# Design review: a minibinder against a hemerythrin domain-containing protein

The binder covers a long, mostly helical surface on the hemerythrin domain-containing protein of Nonomuraea spiralis, where leucines and phenylalanines lie among histidines and acidic side chains. The 72-residue starting design meets this surface chiefly through its first helix. Nothing here has been assayed: all structures and effects on binding are model predictions.

Target sequence: MRDLRTHCLTFCSALTTHHTGEDDTAFPVLAAEFPDLRPVLEELRRDHVQVAALMRSLETLLSDDSPPDRDVRTELDTLSALLESHFTYEEKRIATALDSLPPSTWTTPTFLNP

Starting binder sequence: PLSLKVKQHRLVLSLYMDLYTVYVALDDEAKGEKIVENYINTLKDPKMKKEAKKEYKKFKKKIKKLRKAKAQ

Here is the predicted structure of the unmutated complex.
């Protein structure tokens, strides 16, 4: 079994890369092509800020030599609940619009994980 | 080439499977399983759902093998 810190940092890195790609590329393109989606995209960006804050809290906790498992679990449970809500809303609101964009508009970690 | 929707799905599935690994490290495999399974159950495309189940089953088998090796 891999150690908890390593798995958490791997997960946080992949999630950061995904959200950064959305913020820097996909969401600006969607906002330009579909102005009616701008309020939805702003909600998604706010989610990304909250996710980043939870990831920073988790990473800070894991920098301690002996973080209590209960504290790690509490942070992880909060983050996972937010992500489930976030991805559900994202799929519901932007999946069709995203499908209409040329594949070349998406330059972020999708290439890393296919 | 794959549509951005399919690429997004694959990334989300991969993120949830990484999260499952974290919960296994916390000795709470059941929570990790629920999260991945809930996501797979939301998929409407039967082909995507079938492929996601196959990929997840393979991933769980790998993790179970690693847990068994460490427990010895």
């Amino acid at each position: 079994m891999r150690d908890l810190r390593t798995h958490c940092l791997t997960f946080c890195s992949a999630l950061t890369t995904h959200h950064t790609g959305e913020d820097d590329t996909a969401f600006p393109v969607l906002a330009a092509e579909f102005p009616d989606l701008r309020p939805v995209l702003e909600e998604l960006r706010r989610d990304h800020v909250q996710v980043a804050a939870l990831m920073r809290s988790l990473e800070t906790l894991l920098s301690d030599d002996s973080p209590p498992d209960r504290d790690v679990r509490t942070e992880l449970d909060t983050l996972s609940a937010l992500l489930e809500s976030h991805f559900t809303y994202e799929e519901k609101r932007i999946a069709t619009a995203l499908d209409s964009l040329p594949p070349s508009t998406w330059t972020t970690p999708t290439f890393l994980n296919p | 080439p794959l549509s951005l929707k399919v690429k997004q799905h694959r990334l989300v599935l991969s993120l949830y499977m990484d999260l499952y690994t974290v919960y296994v490290a916390l000795d709470d495999e059941a929570k990790g399983e629920k999260i991945v399974e809930n996501y797979i159950n939301t998929l409407k495309d039967p082909k995507m759902k079938k492929e996601a189940k196959k990929e997840y089953k393979k991933f769980k088998k790998k993790i179970k093998k690693l847990r068994k090796a460490k427990a010895q």

## T21V

Against the target, the T21V form is predicted to perform on a par with the running best, here the starting design. Threonine and valine both rest against target H7 from the first helix, suggesting that the hydroxyl adds little. T21 stays.

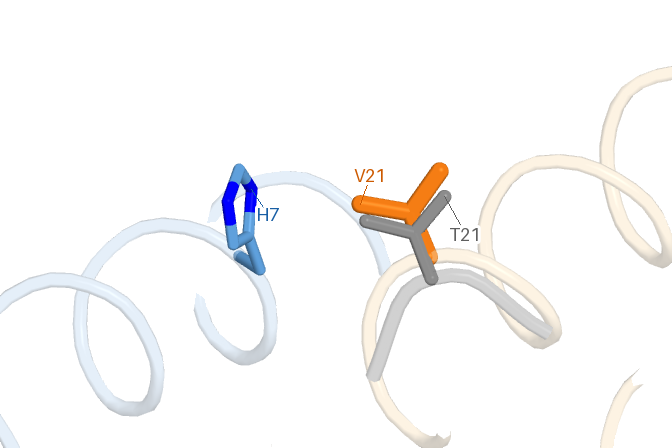
T21V beside target H7, with the old side chain in gray, the new one in orange and the target in blue. In every panel, a dashed line is a polar contact in that particular model; the text follows the consensus of the predictions, so the two can differ.

## Y23P

Against the running best, the Y23P variant loses heavily on predicted affinity. Binder Y23 lies against target L76 and hydrogen-bonds to its backbone, as well as to target D77 and S80. With proline, no reliable placement of the binder emerges. Proline cannot make those bonds and probably also distorts the first helix, so Y23 is kept.

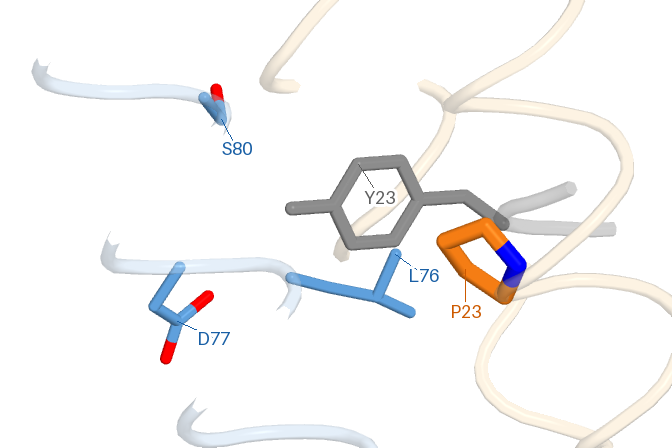
Y23P with target L76, D77 and S80.

## L26Q

With L26Q, the computed affinity of the binder for the target falls. Near the end of the first helix, leucine touches target L4, V72 and R73, and its backbone hydrogen-bonds to that arginine. Glutamine meets only target L4 and L76, while binder L19 loses touch with target L76. This largely nonpolar patch seems to suit leucine, which stays.

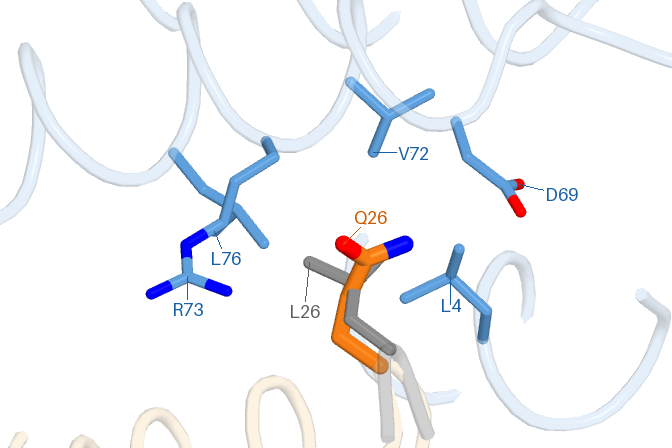
L26Q with target L4, D69, V72, R73 and L76.

## Q8L

Should Q8L be made, recognition of the target is expected to improve. Glutamine, early in the first helix, hydrogen-bonds to target E22 and E90 and touches target L98. Leucine gives up the bonds and packs against E90 and L98. Binder L4 also trades target P103 for F111 and L112 and gains a backbone hydrogen bond to target D99. Nonpolar packing may be worth more here than polar bonds that must compete with water. Q8L is carried forward.

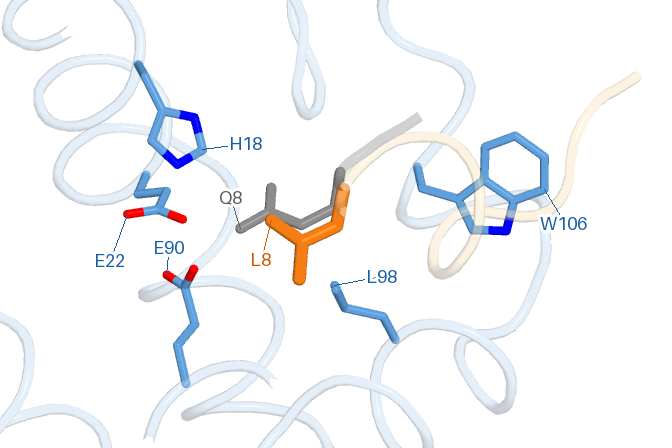
Q8L with target H18, E22, E90, L98 and W106.

## L19Y

The L19Y form is predicted to perform far worse against the target than the running best, which now carries Q8L. Leucine sits against target F11, L76 and S80. Tyrosine keeps these, adds target L79 and L83, and hydrogen-bonds to the target backbone at L76 and S80. The added contacts do not explain the loss, though the ring may be too bulky for the site. L19 stays.

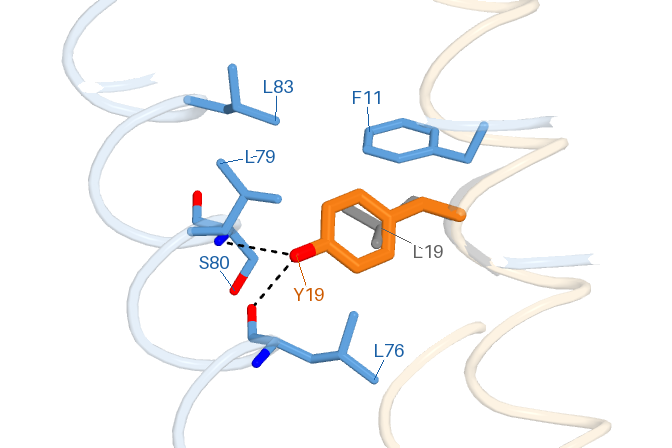
L19Y with target F11, L76, L79, S80 and L83.

## A25S

Against the running best, the A25S variant roughly ties on modelled affinity. Either small side chain touches target L4 from late in the first helix, and the serine hydroxyl finds no bonding partner on the target. Alanine is retained.

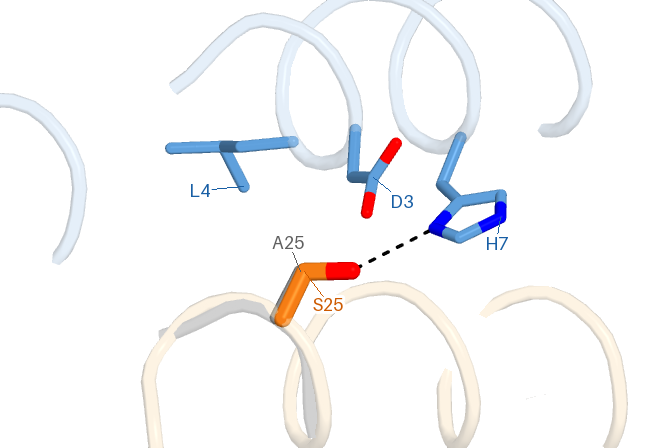
A25S with target D3, L4 and H7.

## L4N

With L4N, the binder's predicted affinity stays about where it was. At the start of the first helix, leucine contacts target L98, W106, F111 and L112. Asparagine drops the last two but hydrogen-bonds to the target backbone at L98 and L101, and the backbone bond to target D99 survives. Binder L11 loses target P114. The new bonds may offset the lost packing, and the mutation is set aside.

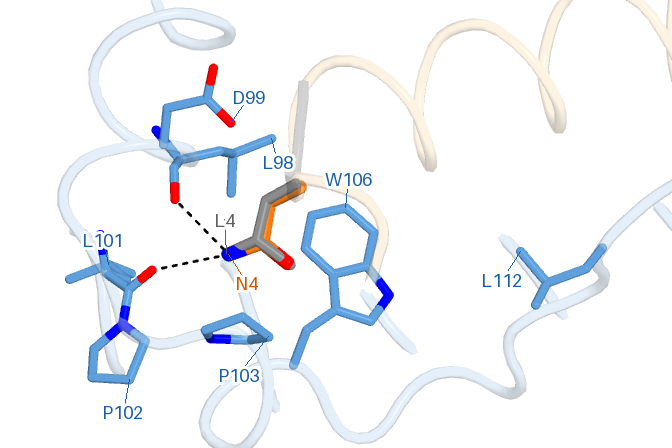
L4N with target L98, D99, L101, P102, P103, W106 and L112.

## L8Y

Should L8Y be made, recognition of the target is expected to continue essentially unaltered. Tyrosine preserves leucine's packing against target E90 and L98, reaches target E91 and hydrogen-bonds to E90. The site apparently has room for a larger uncharged side chain but gains nothing clear from it, so L8 remains.

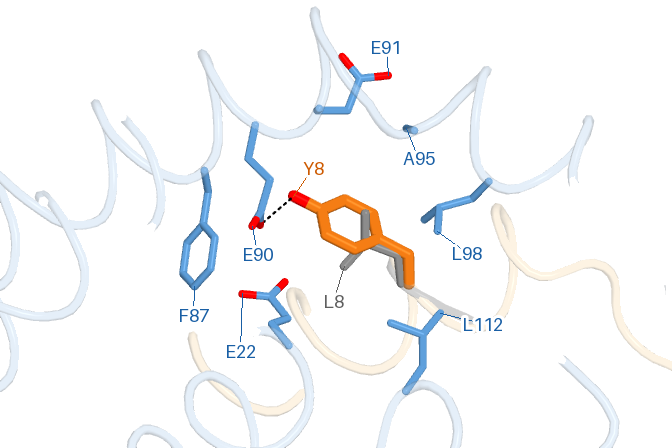
L8Y with target E22, F87, E90, E91, A95, L98 and L112.

## K7L

In the predictions, the K7L form performs about as well as the running best. This first-helix lysine has no consistent partner on the target. Leucine reaches target L112, while binder L11 loses target P114, possibly an even exchange. K7 stays.

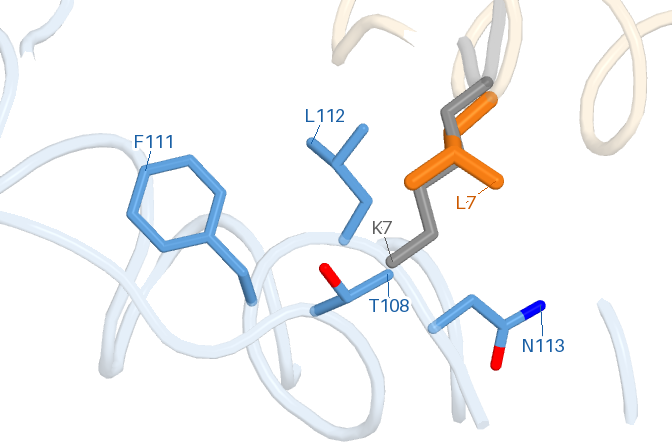
K7L with target T108, F111, L112 and N113.

## L8E

Against the running best, the L8E variant loses on computed affinity. Glutamate still touches target L98 and gains a hydrogen bond to target H18, but it puts a negative charge near target E22 and E90. Binder L4 and K5 lose their backbone bonds to target D99, and binder L4 lets go of target F111. Charge repulsion is the likely cause, consistent with neutral tyrosine being tolerated. L8 is kept.

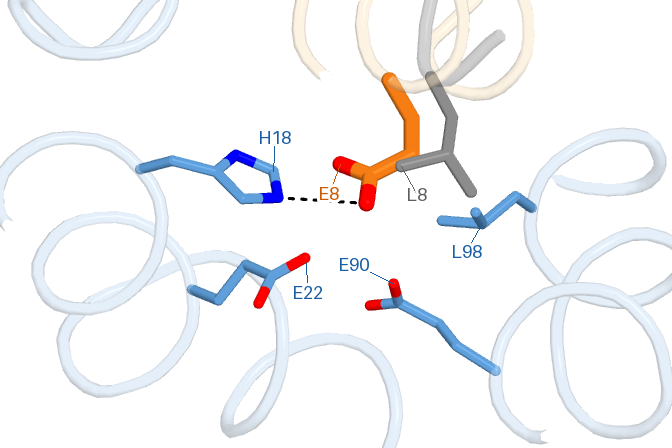
L8E with target H18, E22, E90 and L98.

## Y16F

With Y16F, modelled affinity for the target holds roughly steady. Both rings lie against target E84 and F87 from the middle of the first helix, and phenylalanine adds target L83. Elsewhere, binder Y23 gains a bond to the backbone of target D77, and binder D28 stops packing against target R73. The hydroxyl looks dispensable, but the running best keeps Y16.

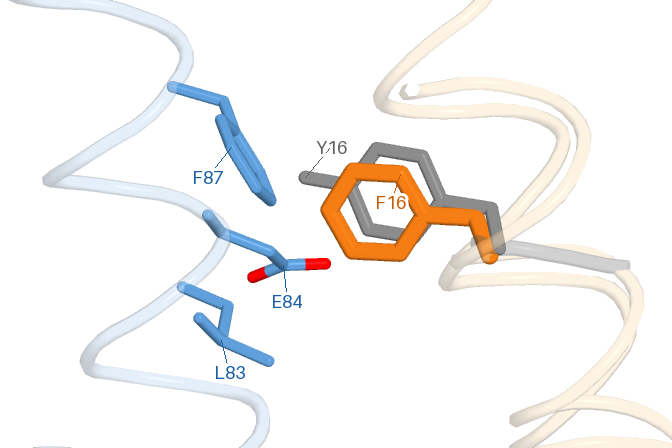
Y16F with target L83, E84 and F87.

## K70A

Should K70A be made, predicted recognition of the target will remain much the same. Alanine removes a salt bridge from the binder's third helix to target D3 and makes no lasting contact of its own. Binder T21 also loses target H7. The bridge appears to contribute little, and the mutation is not adopted.

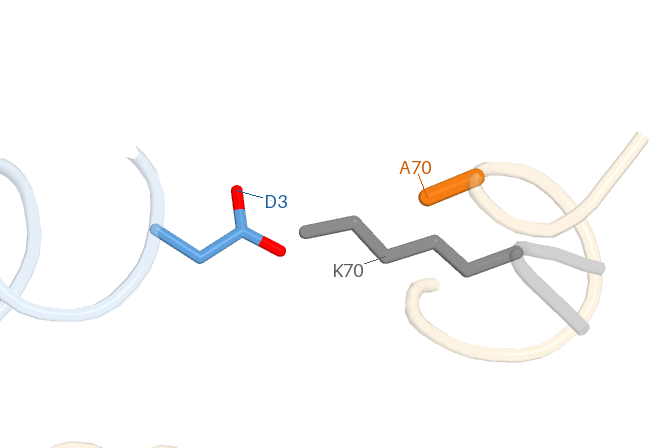
K70A with target D3.

## K70L

Against the target, the K70L form is modelled as level with the running best. Leucine only grazes target D3, where lysine forms a salt bridge. Nonpolar bulk seems to find little to grip here, and lysine stays.

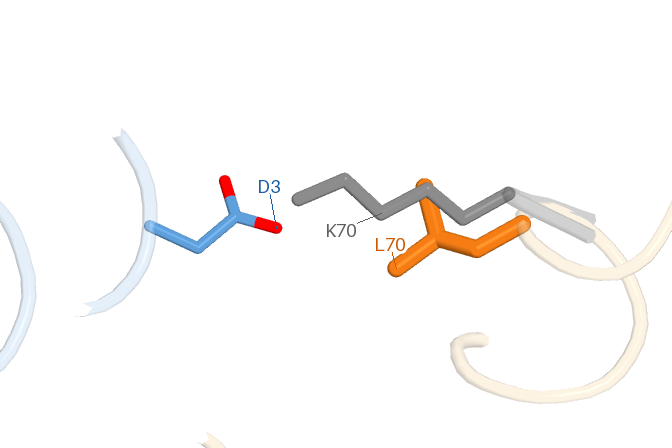
K70L with target D3.

## K70R

The K70R variant effectively ties with the running best on predicted affinity. Arginine preserves the positive charge yet holds no stable contact with target D3 or its neighbors. Together with alanine and leucine, it suggests a peripheral position. K70 remains.

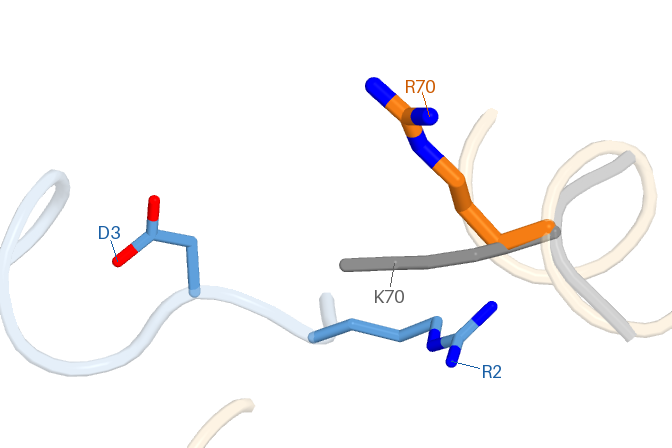
K70R with target R2 and D3.

## K7E

With K7E, the binder's computed affinity is about unchanged. Where lysine has no regular contact, glutamate just brushes target L112, and binder L11 again loses target P114. Since positive, nonpolar and negative side chains fare alike, charge probably matters little at this position. K7 is retained.

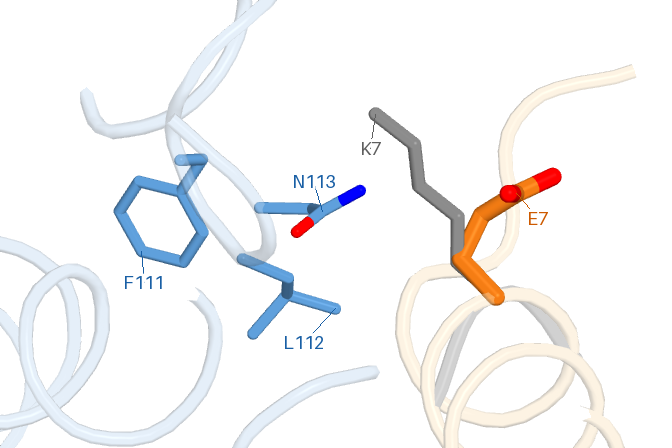
K7E with target F111, L112 and N113.

## V22F

Should V22F be made, recognition of the target is predicted to carry on much as before. Valine contacts target H7, C8 and L76 from the first helix, and phenylalanine extends that reach to target L4 and L58. However, binder T21 loses target H7 and binder A25 loses target L4, so the ring may gain at its neighbors' expense. V22 stays.

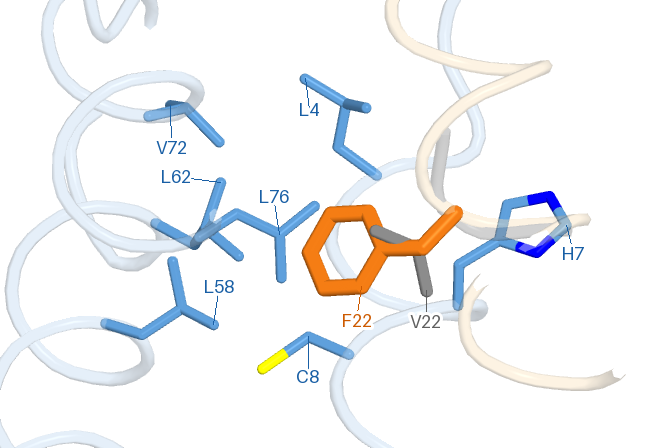
V22F with target L4, H7, C8, L58, L62, V72 and L76.

## H9Q

Against the target, the H9Q form is predicted to perform better than the running best. Histidine at this first-helix position has no persistent target contact, whereas glutamine lies against target E91 and hydrogen-bonds to it. Binder V22 gains target F11 and binder I35, in the second helix, gains target E84, while binder T21 loses target H7. The flexible amide plausibly reaches the carboxylate more easily than the ring does. H9Q joins Q8L in the running best.

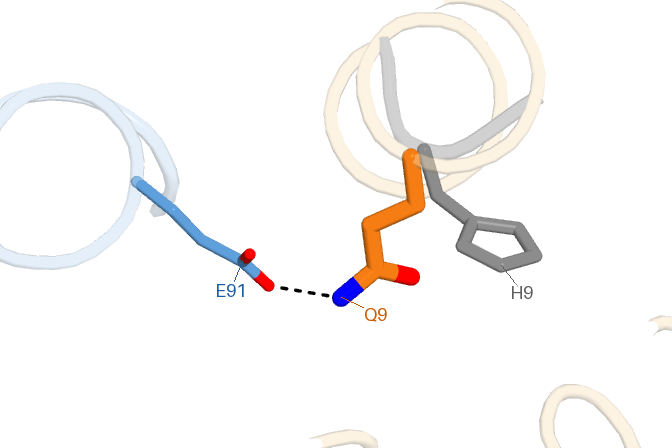
H9Q with target E91.

## V12I

Against the new running best, the V12I variant draws about even on modelled affinity. Valine and isoleucine both meet target F87 from the first helix, and the extra carbon brings no new partner. V12 is kept.

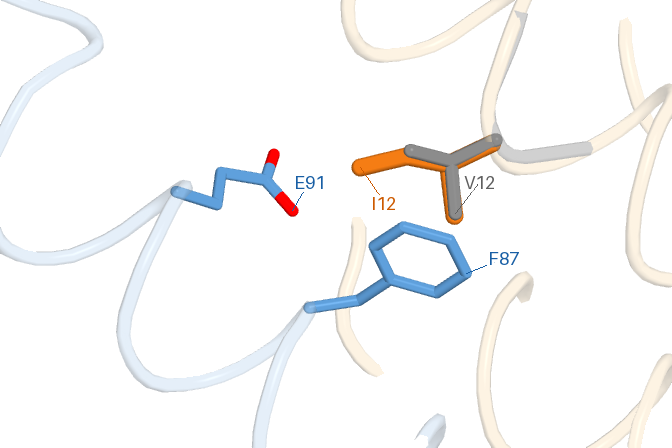
V12I with target F87 and E91.

## The design with Q8L and H9Q

The best design overall carries Q8L and H9Q. It is predicted to bind better than the starting design, and its interface is modelled with confidence.

Final binder sequence: PLSLKVKLQRLVLSLYMDLYTVYVALDDEAKGEKIVENYINTLKDPKMKKEAKKEYKKFKKKIKKLRKAKAQ

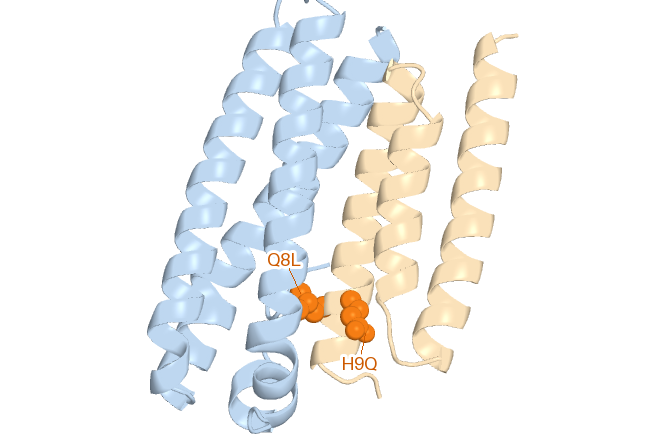
The whole final complex, with the target in pale blue, the binder in pale orange and the side chains changed by Q8L and H9Q as orange spheres.

## What this target wants from a binder

The predictions favor a helix that lays nonpolar side chains along the target, supported by well-placed hydrogen bonds. Binder position 8 does best with uncharged bulk, leucine or tyrosine, against target E90 and L98, and position 9 with a glutamine that reaches target E91. Further along, they favor binder L19 against target F11 and L76, binder Y23 bonding to target L76, D77 and S80, and binder L26 against target L4 and V72.

Binder positions 4, 7, 12, 16, 21, 22, 25 and 70 accept the replacements tried without clear predicted gain, while binder L11, L15 and D28 make contacts but remain untested. The predictions argue against a negative charge at binder position 8, glutamine at 26 and, most strongly, tyrosine at 19 or proline at 23.